# Substitutions in a nanobody against a hemerythrin-like domain-containing protein

The target is a hemerythrin-like domain-containing protein: MKLTALLRDQHVRMHRLLAEVQQLGIRKEAGRERLRQLRALIVEHLRHEDAEFYPALQRNAATQELAHTYANEMRQLSAEILGFFDTWQHGGDTLAFGRHYGRLLGLLNRRWAGEEIRLYPAYDQHCRRSDAA

The starting nanobody, numbered sequentially along its chain: QVQLQESGGGLVQPGGSLRLSCAASGTIARMIQLGWYRQAPGKERELVASIFRDDFTLYAESVEGRFTISRDNVKNTLYLQMNSLKPEDTAMYYCRDVVSNSWGQGTQVTVSS

This is the structural model for those sequences.
């Protein structure tokens, strides 16, 4: 499986977990368990990006500027993402959760769309994992 | 939950135009992100254009300036206006509600001289 196919699959799985958290709510342990699973998946996703994906883009002249832009955006978003999990991992007010969830979902969707429409295609066109050789 | 149905594909010469439509069973105005994807033979499905609930849009570099995504909340329909079509645009085109991961069945666009 190509690295970008793995990353796209993780986006699908994160969307599914987000929907399950919303459906179950955070007042029940099942919903909080889904929230913990979602956090773990996002952390794993970011580690793949930092360890493999962004270094390859930054080494290539054709993709360096694009990679810099997307990495800067991710630094700006990281506090929002981590803050969401810290706020809700032990439960809380359902209405306040819904408002925060909506803001986070919008931020994540816009980020993931940008990755899939610009960043991942640039990687596939200009960068390849050399471990296949 | 959400049912999507594309239409408007067809055969067109290079330089021509087509307008794709996607009818939805759910309320498009409430959907956070809608997208058009395409899949050419032997290639992976790719996001071509996306529109968000606040009308922010994104386009693939290969189609920017030529394609326009829009929606009509009254008719509950997503559109893709495709101008200056190229043979490279030949693909099956799909609409998607991204958050629910709901897909249409696709409509074929073929650009050939």
């Amino acid at each position: 499986m190509k690295l970008t196919a793995l990353l796209r699959d993780q986006h699908v799985r994160m969307h599914r977990l987000l929907a399950e958290v919303q459906q179950l709510g955070i007042r029940k342990e099942a919903g909080r368990e889904r929230l913990r699973q979602l956090r773990a998946l996002i952390v794993e996703h970011l580690r793949h990006e930092d360890a493999e994906f962004y270094p390859a883009l930054q080494r290539n002249a054709a993709t360096q500027e694009l990679a810099h832009t997307y990495a800067n955006e991710m630094r700006q978003l990281s506090a929002e993402i981590l803050g969401f999990f810290d706020t809700w991992q032990h439960g809380g007010d359902t209405l306040a959760f819904g408002r925060h969830y909506g803001r986070l979902l919008g931020l994540l969707n816009r980020r993931w769309a940008g990755e899939e429409i610009r960043l991942y295609p640039a990687y596939d066109q200009h960068c390849r994992r050399s471990d296949a050789a | 939950q959400v049912q999507l149905q594309e239409s408007g594909g067809g055969l067109v010469q290079p330089g021509g135009s087509l307008r794709l439509s996607c009818a939805a069973s759910g309320t498009i105005a409430r959907m956070i992100q809608l997208g058009w994807y395409r899949q050419a033979p032997g290639k992976e499905r790719e996001l071509v254009a996306s529109i968000f609930r606040d009308d922010f849009t994104l386009y693939a570099e290969s189609v920017e300036g030529r394609f326009t995504i829009s929606r009509d909340n009254v008719k509950n329909t997503l559109y893709l206006q495709m101008n200056s079509l190229k043979p490279e645009d030949t693909a099956m085109y799909y609409c998607r509600d991204v958050v629910s991961n709901s897909w249409g069945q696709g409509t074929q666009v073929t650009v050939s001289s």

All structures and binding effects described here are computed, not measured.

## Glutamine 33 to arginine

In binding terms, the design with glutamine 33 changed to arginine is predicted to improve on the start. In CDR1, Gln33 only grazes the target's Asn109 and Ala113. The longer, positively charged arginine rests against Ala113 and forms a salt bridge with target Glu116, which probably accounts for the gain. This becomes the working design.

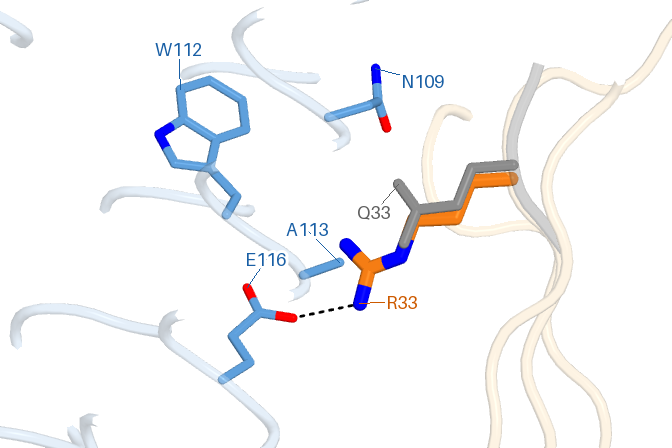
Glutamine 33 to arginine, with the old side chain gray, the new one orange, and target Asn109, Trp112, Ala113 and Glu116 blue. Dashes in these pictures mark polar contacts in a single prediction; the text follows the consensus of the predictions, so the two can differ.

## Asparagine 101 to arginine

Carrying asparagine 101 to arginine, the binder is modelled as impaired relative to the working design. This CDR3 position keeps its contact with target Val12 and now reaches target Arg16, bringing two positive charges together. Hydrogen bonds appear elsewhere, but binder Phe52 loses its packing against target Arg110. That loss and the repulsion may outweigh the new bonds, and Asn101 stays.

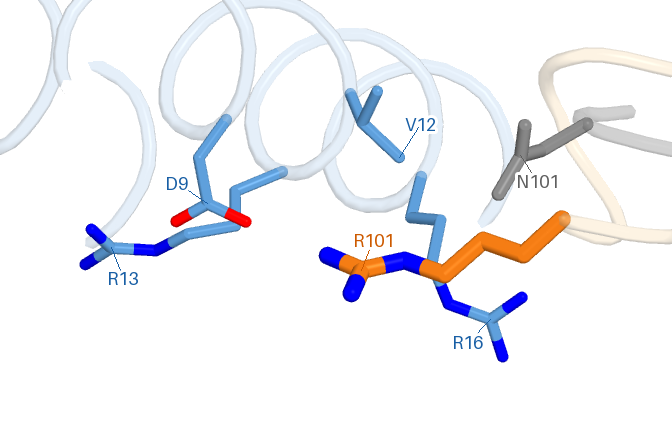
Asparagine 101 to arginine, with target Asp9, Val12, Arg13 and Arg16.

## Phenylalanine 52 to glutamine and tyrosine 59 to leucine

Together, phenylalanine 52 to glutamine and tyrosine 59 to leucine amount to a predicted improvement. Both lie in CDR2. Phe52 sits against target Asn109, Arg110 and Ala113; glutamine keeps the first two contacts and adds a hydrogen bond to the Arg110 backbone, so an amide may suit this polar patch. Leu59 only skims target Ile117 and Arg118, without the backbone hydrogen bond that Tyr59 makes to Arg118.

Binder Arg33 also gains hydrogen bonds to target His15 and Asn109. Neither substitution can be credited alone, and both enter the working design.

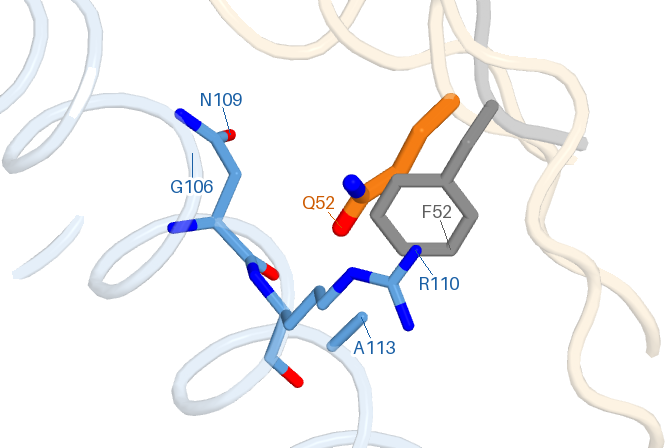
Phenylalanine 52 to glutamine, with target Gly106, Asn109, Arg110 and Ala113.

## Arginine 33 to glutamine

The design returning arginine 33 to glutamine is expected to bind far less tightly than the working design. On the target, Arg33 hydrogen-bonds to His15 and Asn109, lies against Trp112 and Ala113, and pairs with Glu116. Shorter and uncharged, glutamine keeps only faint contact with Asn109 and Ala113. Binder Ile32 also leaves target Asn109, and binder Gln52 loses its hydrogen bond, suggesting that arginine steadies the surrounding interface. Arg33 is retained.

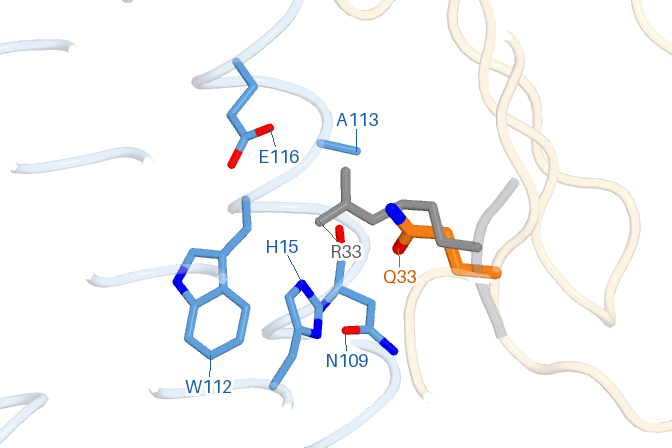
Arginine 33 to glutamine, with target His15, Asn109, Trp112, Ala113 and Glu116.

## Arginine 33 to glutamine and valine 99 to asparagine

Next to the working design, the one combining arginine 33 to glutamine with valine 99 to asparagine is predicted to bind far worse. In CDR3, Asn99 replaces valine's packing against target His15 with a hydrogen bond, but all the losses seen with Gln33 alone recur. Removing arginine is enough to explain the result, leaving the effect of Asn99 uncertain. Neither is kept.

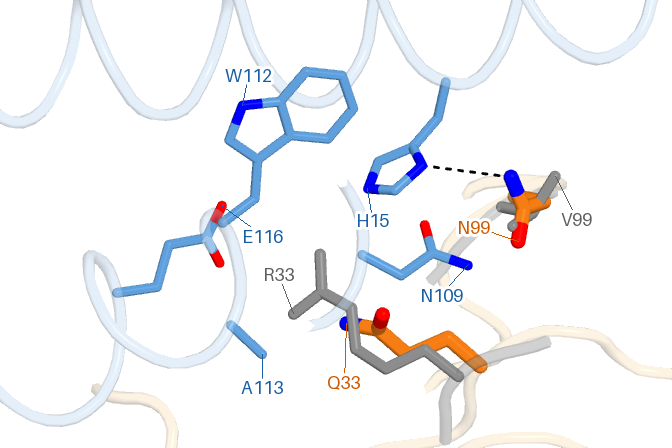
Arginine 33 to glutamine and valine 99 to asparagine, with target His15, Asn109, Trp112, Ala113 and Glu116.

## Arginine 33 to histidine

Changing arginine 33 to histidine is expected to weaken the complex greatly. The model gives no reliable placement, so the new contacts are unknown. Histidine is shorter and mostly neutral, and probably cannot replace arginine's salt bridge to target Glu116 along with its hydrogen bonds. The working design is unchanged.

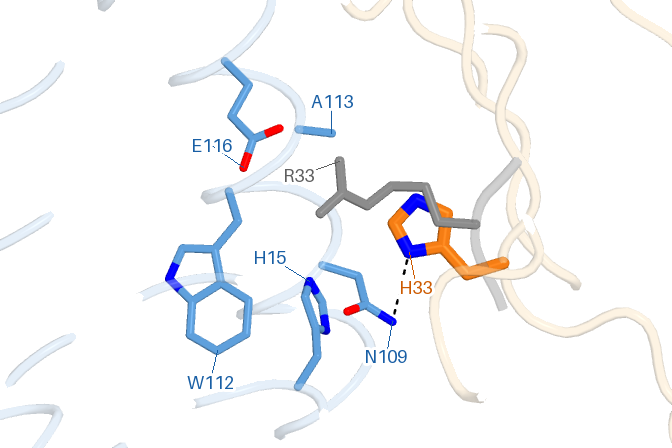
Arginine 33 to histidine, with target His15, Asn109, Trp112, Ala113 and Glu116.

## Leucine 59 to tryptophan

In predicted binding, the design with leucine 59 changed to tryptophan is severely impaired. Both side chains only brush target Ile117 and Arg118, so the large ring adds no evident packing. The contacts do not explain the drop, and Leu59 stays.

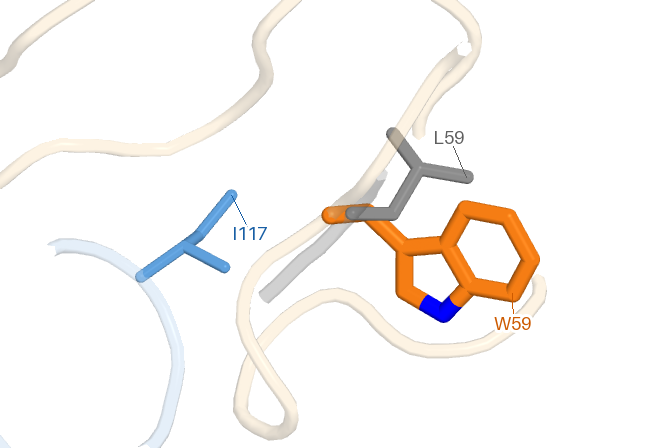
Leucine 59 to tryptophan, beside target Ile117.

## Aspartate 54 to valine and arginine 96 to glutamate

With aspartate 54 to valine and arginine 96 to glutamate, the binder falls far behind the working design in computed binding. Beforehand, Asp54 in CDR2 forms a salt bridge with target Arg110, while Arg96 in CDR3 scarcely reaches target Val12. The new design cannot be positioned with confidence. Valine cannot form that bridge and glutamate reverses a charge, so either or both could be responsible. Both are dropped.

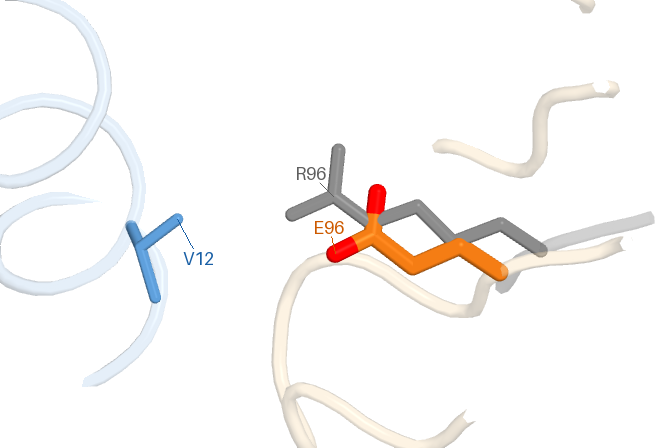
Arginine 96 to glutamate, beside target Val12.

## Valine 98 to lysine

For valine 98 to lysine, the prediction is a large setback. Either residue at this CDR3 position rests against target His15, and the losses appear elsewhere: binder Ile32 separates from target Leu105 and Asn109, and binder Arg33 loses its hydrogen bond to His15. The long, charged side chain may disturb how CDR1 sits. Val98 remains.

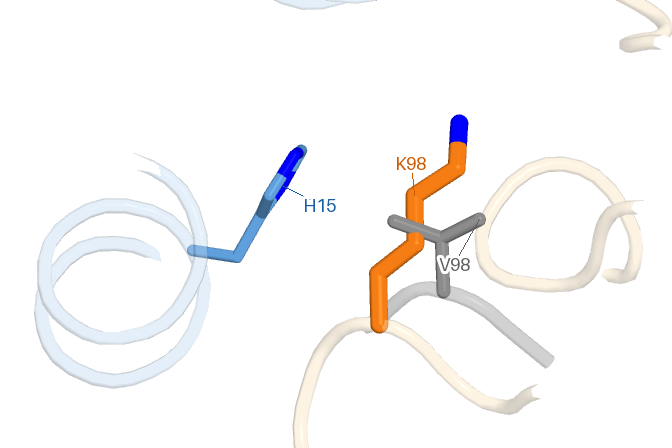
Valine 98 to lysine, beside target His15.

## Aspartate 54 to asparagine

The design changing aspartate 54 to asparagine should, by prediction, bind much less tightly than the working design. Asparagine has nearly the same shape but no charge, and the salt bridge to target Arg110 disappears with no stable contact in its place. Binder Ile32 and Arg33 also lose contacts with target Asn109, and binder Gln52 loses its bond to the Arg110 backbone. The negative charge seems to help hold this region together, and Asp54 is kept.

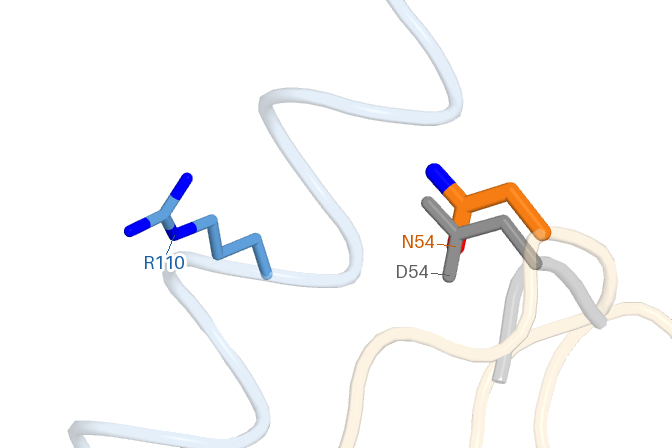
Aspartate 54 to asparagine, beside target Arg110.

## Arginine 33 to lysine

Compared with the working design, the one changing arginine 33 to lysine is modelled to bind far worse. No dependable bound arrangement emerges, although the positive charge is preserved. Lysine's single amine probably cannot stand in for the flat guanidinium group, which bonds to target His15, Asn109 and Glu116 at once. Lysine is not adopted.

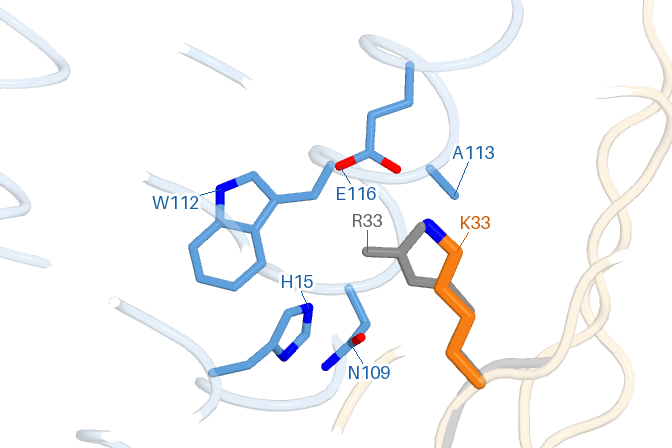
Arginine 33 to lysine, laid onto the earlier design's pose, with target His15, Asn109, Trp112, Ala113 and Glu116.

## Arginine 33 to leucine

Changing arginine 33 to leucine is expected to weaken the complex sharply. Its position on the target is again unresolved. Leucine could in principle imitate arginine's packing against target Trp112 and Ala113, but its side chain offers neither hydrogen bonds nor charge. Hydrophobic contact alone appears insufficient, and Arg33 stays.

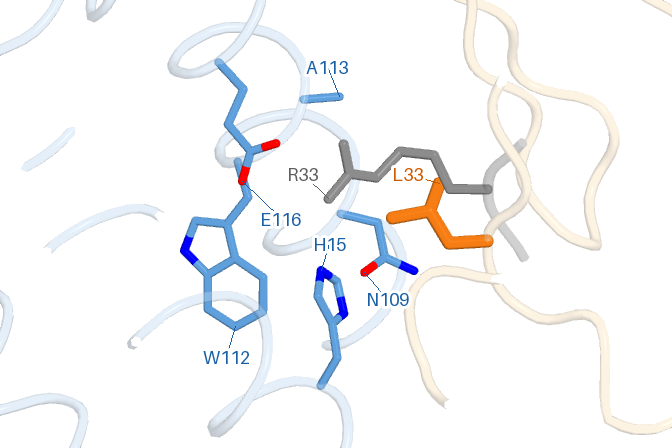
Arginine 33 to leucine, with target His15, Asn109, Trp112, Ala113 and Glu116.

## Valine 99 to serine

As for binding, the design with valine 99 changed to serine is predicted to be improved. Val99 lies against target His15, whereas the smaller serine hardly meets it, so the contacts do not explain the gain. A small polar residue may simply be easier to accommodate in this part of CDR3. Ser99 joins the working design.

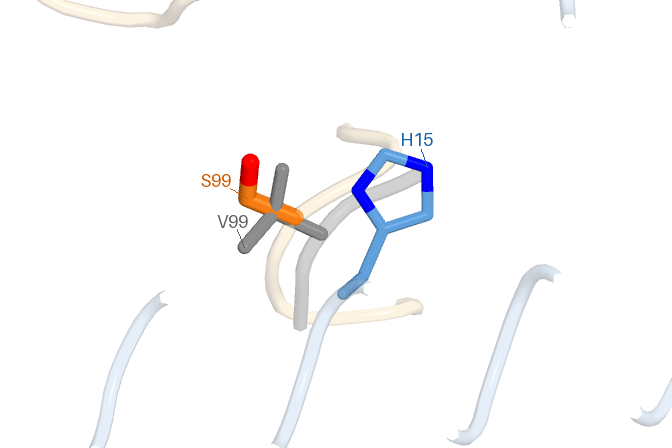
Valine 99 to serine, beside target His15.

## Serine 50 to lysine

Carrying serine 50 to lysine, the binder is computed to be greatly impaired relative to the working design. Ser50 in CDR2 makes light contact with target Ala113 and Ile117, and the lysine design has no trustworthy placement. A long, charged side chain probably finds neither room nor a partner beside these nonpolar residues. Ser50 is retained.

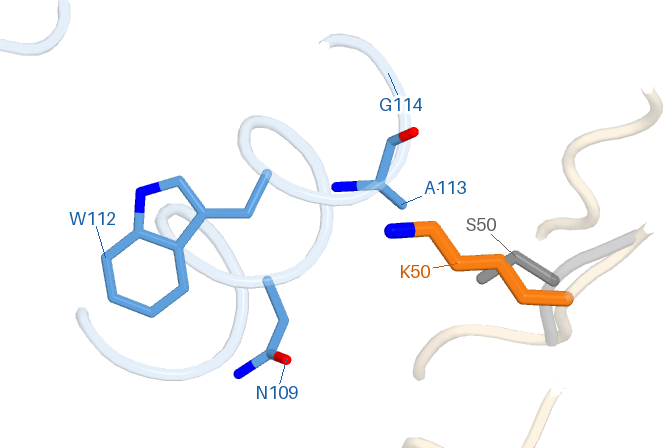
Serine 50 to lysine, laid onto the earlier design's pose, with target Asn109, Trp112, Ala113 and Gly114.

## Leucine 59 to histidine

For leucine 59 to histidine, the prediction is a roughly neutral change. In the current working design, Leu59 makes a backbone hydrogen bond to target Arg118, and histidine preserves it. A main-chain bond need not depend much on the side chain, although the tryptophan result shows that the tolerance has limits. Leu59 stays.

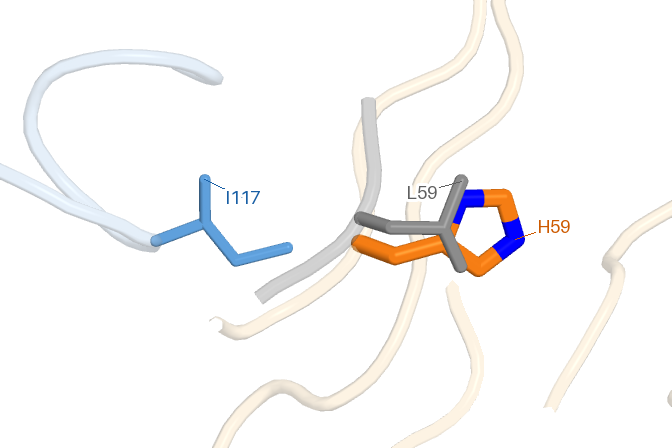
Leucine 59 to histidine, beside target Ile117.

## Serine 50 to alanine and leucine 58 to tyrosine

The design combining serine 50 to alanine with leucine 58 to tyrosine is expected to bind far less tightly than the working design. In CDR2, Leu58 nestles against target Ala113 and Ile117, which Ser50 touches lightly; the new contacts cannot be assigned reliably. Tyrosine may crowd this patch, or the serine hydroxyl may matter, but the two effects cannot be separated. Neither substitution is carried forward.

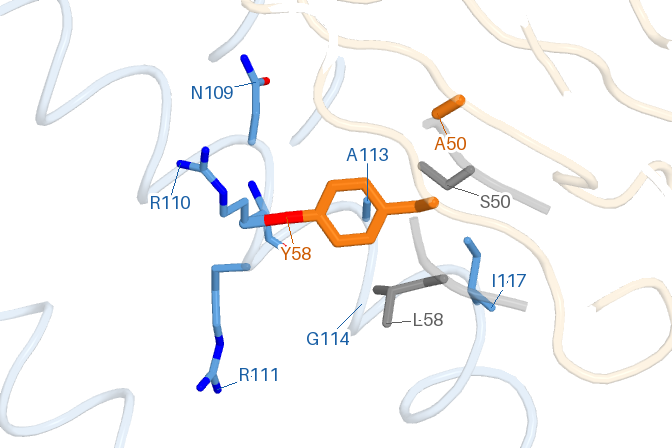
Serine 50 to alanine and leucine 58 to tyrosine, with target residues including Arg110, Ala113, Gly114 and Ile117.

## Valine 98 to tyrosine

Next to the working design, the one changing valine 98 to tyrosine is predicted to bind much worse. Tyrosine keeps valine's contact with target His15, and binder Arg33 now leans on His15 too. However, Arg33 loses its hydrogen bonds to the side chain and backbone of target Asn109, and binder Ile32 loses its packing there. As with lysine, a larger residue seems to unsettle CDR1. Val98 is kept.

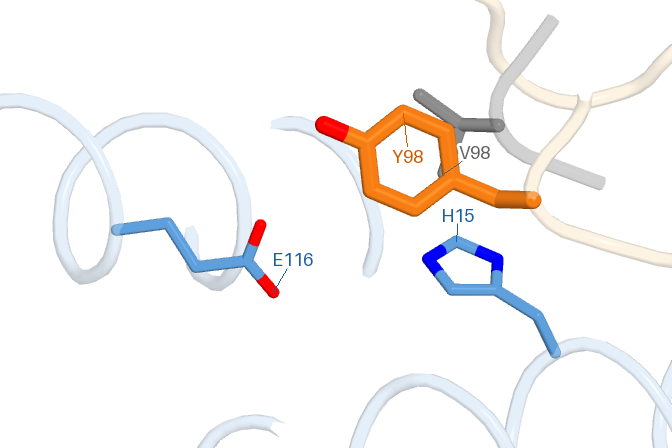
Valine 98 to tyrosine, with target His15 and Glu116.

## The final design

The best design overall carries glutamine 33 to arginine, phenylalanine 52 to glutamine, tyrosine 59 to leucine and valine 99 to serine. It is predicted to bind far better than the start, with a confidently modelled interface.

Its sequence: QVQLQESGGGLVQPGGSLRLSCAASGTIARMIRLGWYRQAPGKERELVASIQRDDFTLLAESVEGRFTISRDNVKNTLYLQMNSLKPEDTAMYYCRDVSSNSWGQGTQVTVSS

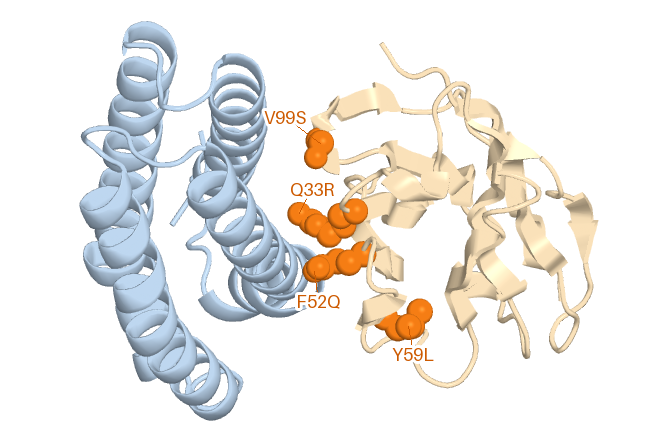
The final complex, with the target pale blue, the binder pale orange, and side chains that differ from the start as orange spheres.

## What this target wants from a binder

The predictions most clearly favor arginine at binder position 33, where it joins target Asn109, Ala113 and Glu116 through hydrogen bonding, packing and charge. Glutamine, histidine, lysine and leucine all fare far worse. Near target Arg110, they favor a negative charge at binder position 54, although its salt bridge is not among the final model's main contacts. Binder Gln52 adds a hydrogen bond there, but its benefit is seen only together with Leu59.

Nonpolar binder residues supply much of the packing: Ile32 against target Leu105 and Asn109, Phe56 against target Arg110, and Leu47, Leu58 and Ala60 around target Ile117. Framework Glu44 and Glu64 pair with target Lys2 and Arg118, respectively. None of these binder positions is varied alone, so their preferences are inferred mainly from contacts.

Beside target His15, the predictions favor compact CDR3 residues, valine at 98 and serine at 99, while binder position 59 accepts leucine or histidine. They argue against lysine or tyrosine at 98, tryptophan at 59, lysine at 50, alanine at 50 combined with tyrosine at 58, and arginine at 101 facing target Arg16. Overall, they favor preserving the contacts around target Asn109 and Arg110 over adding new ones at their expense.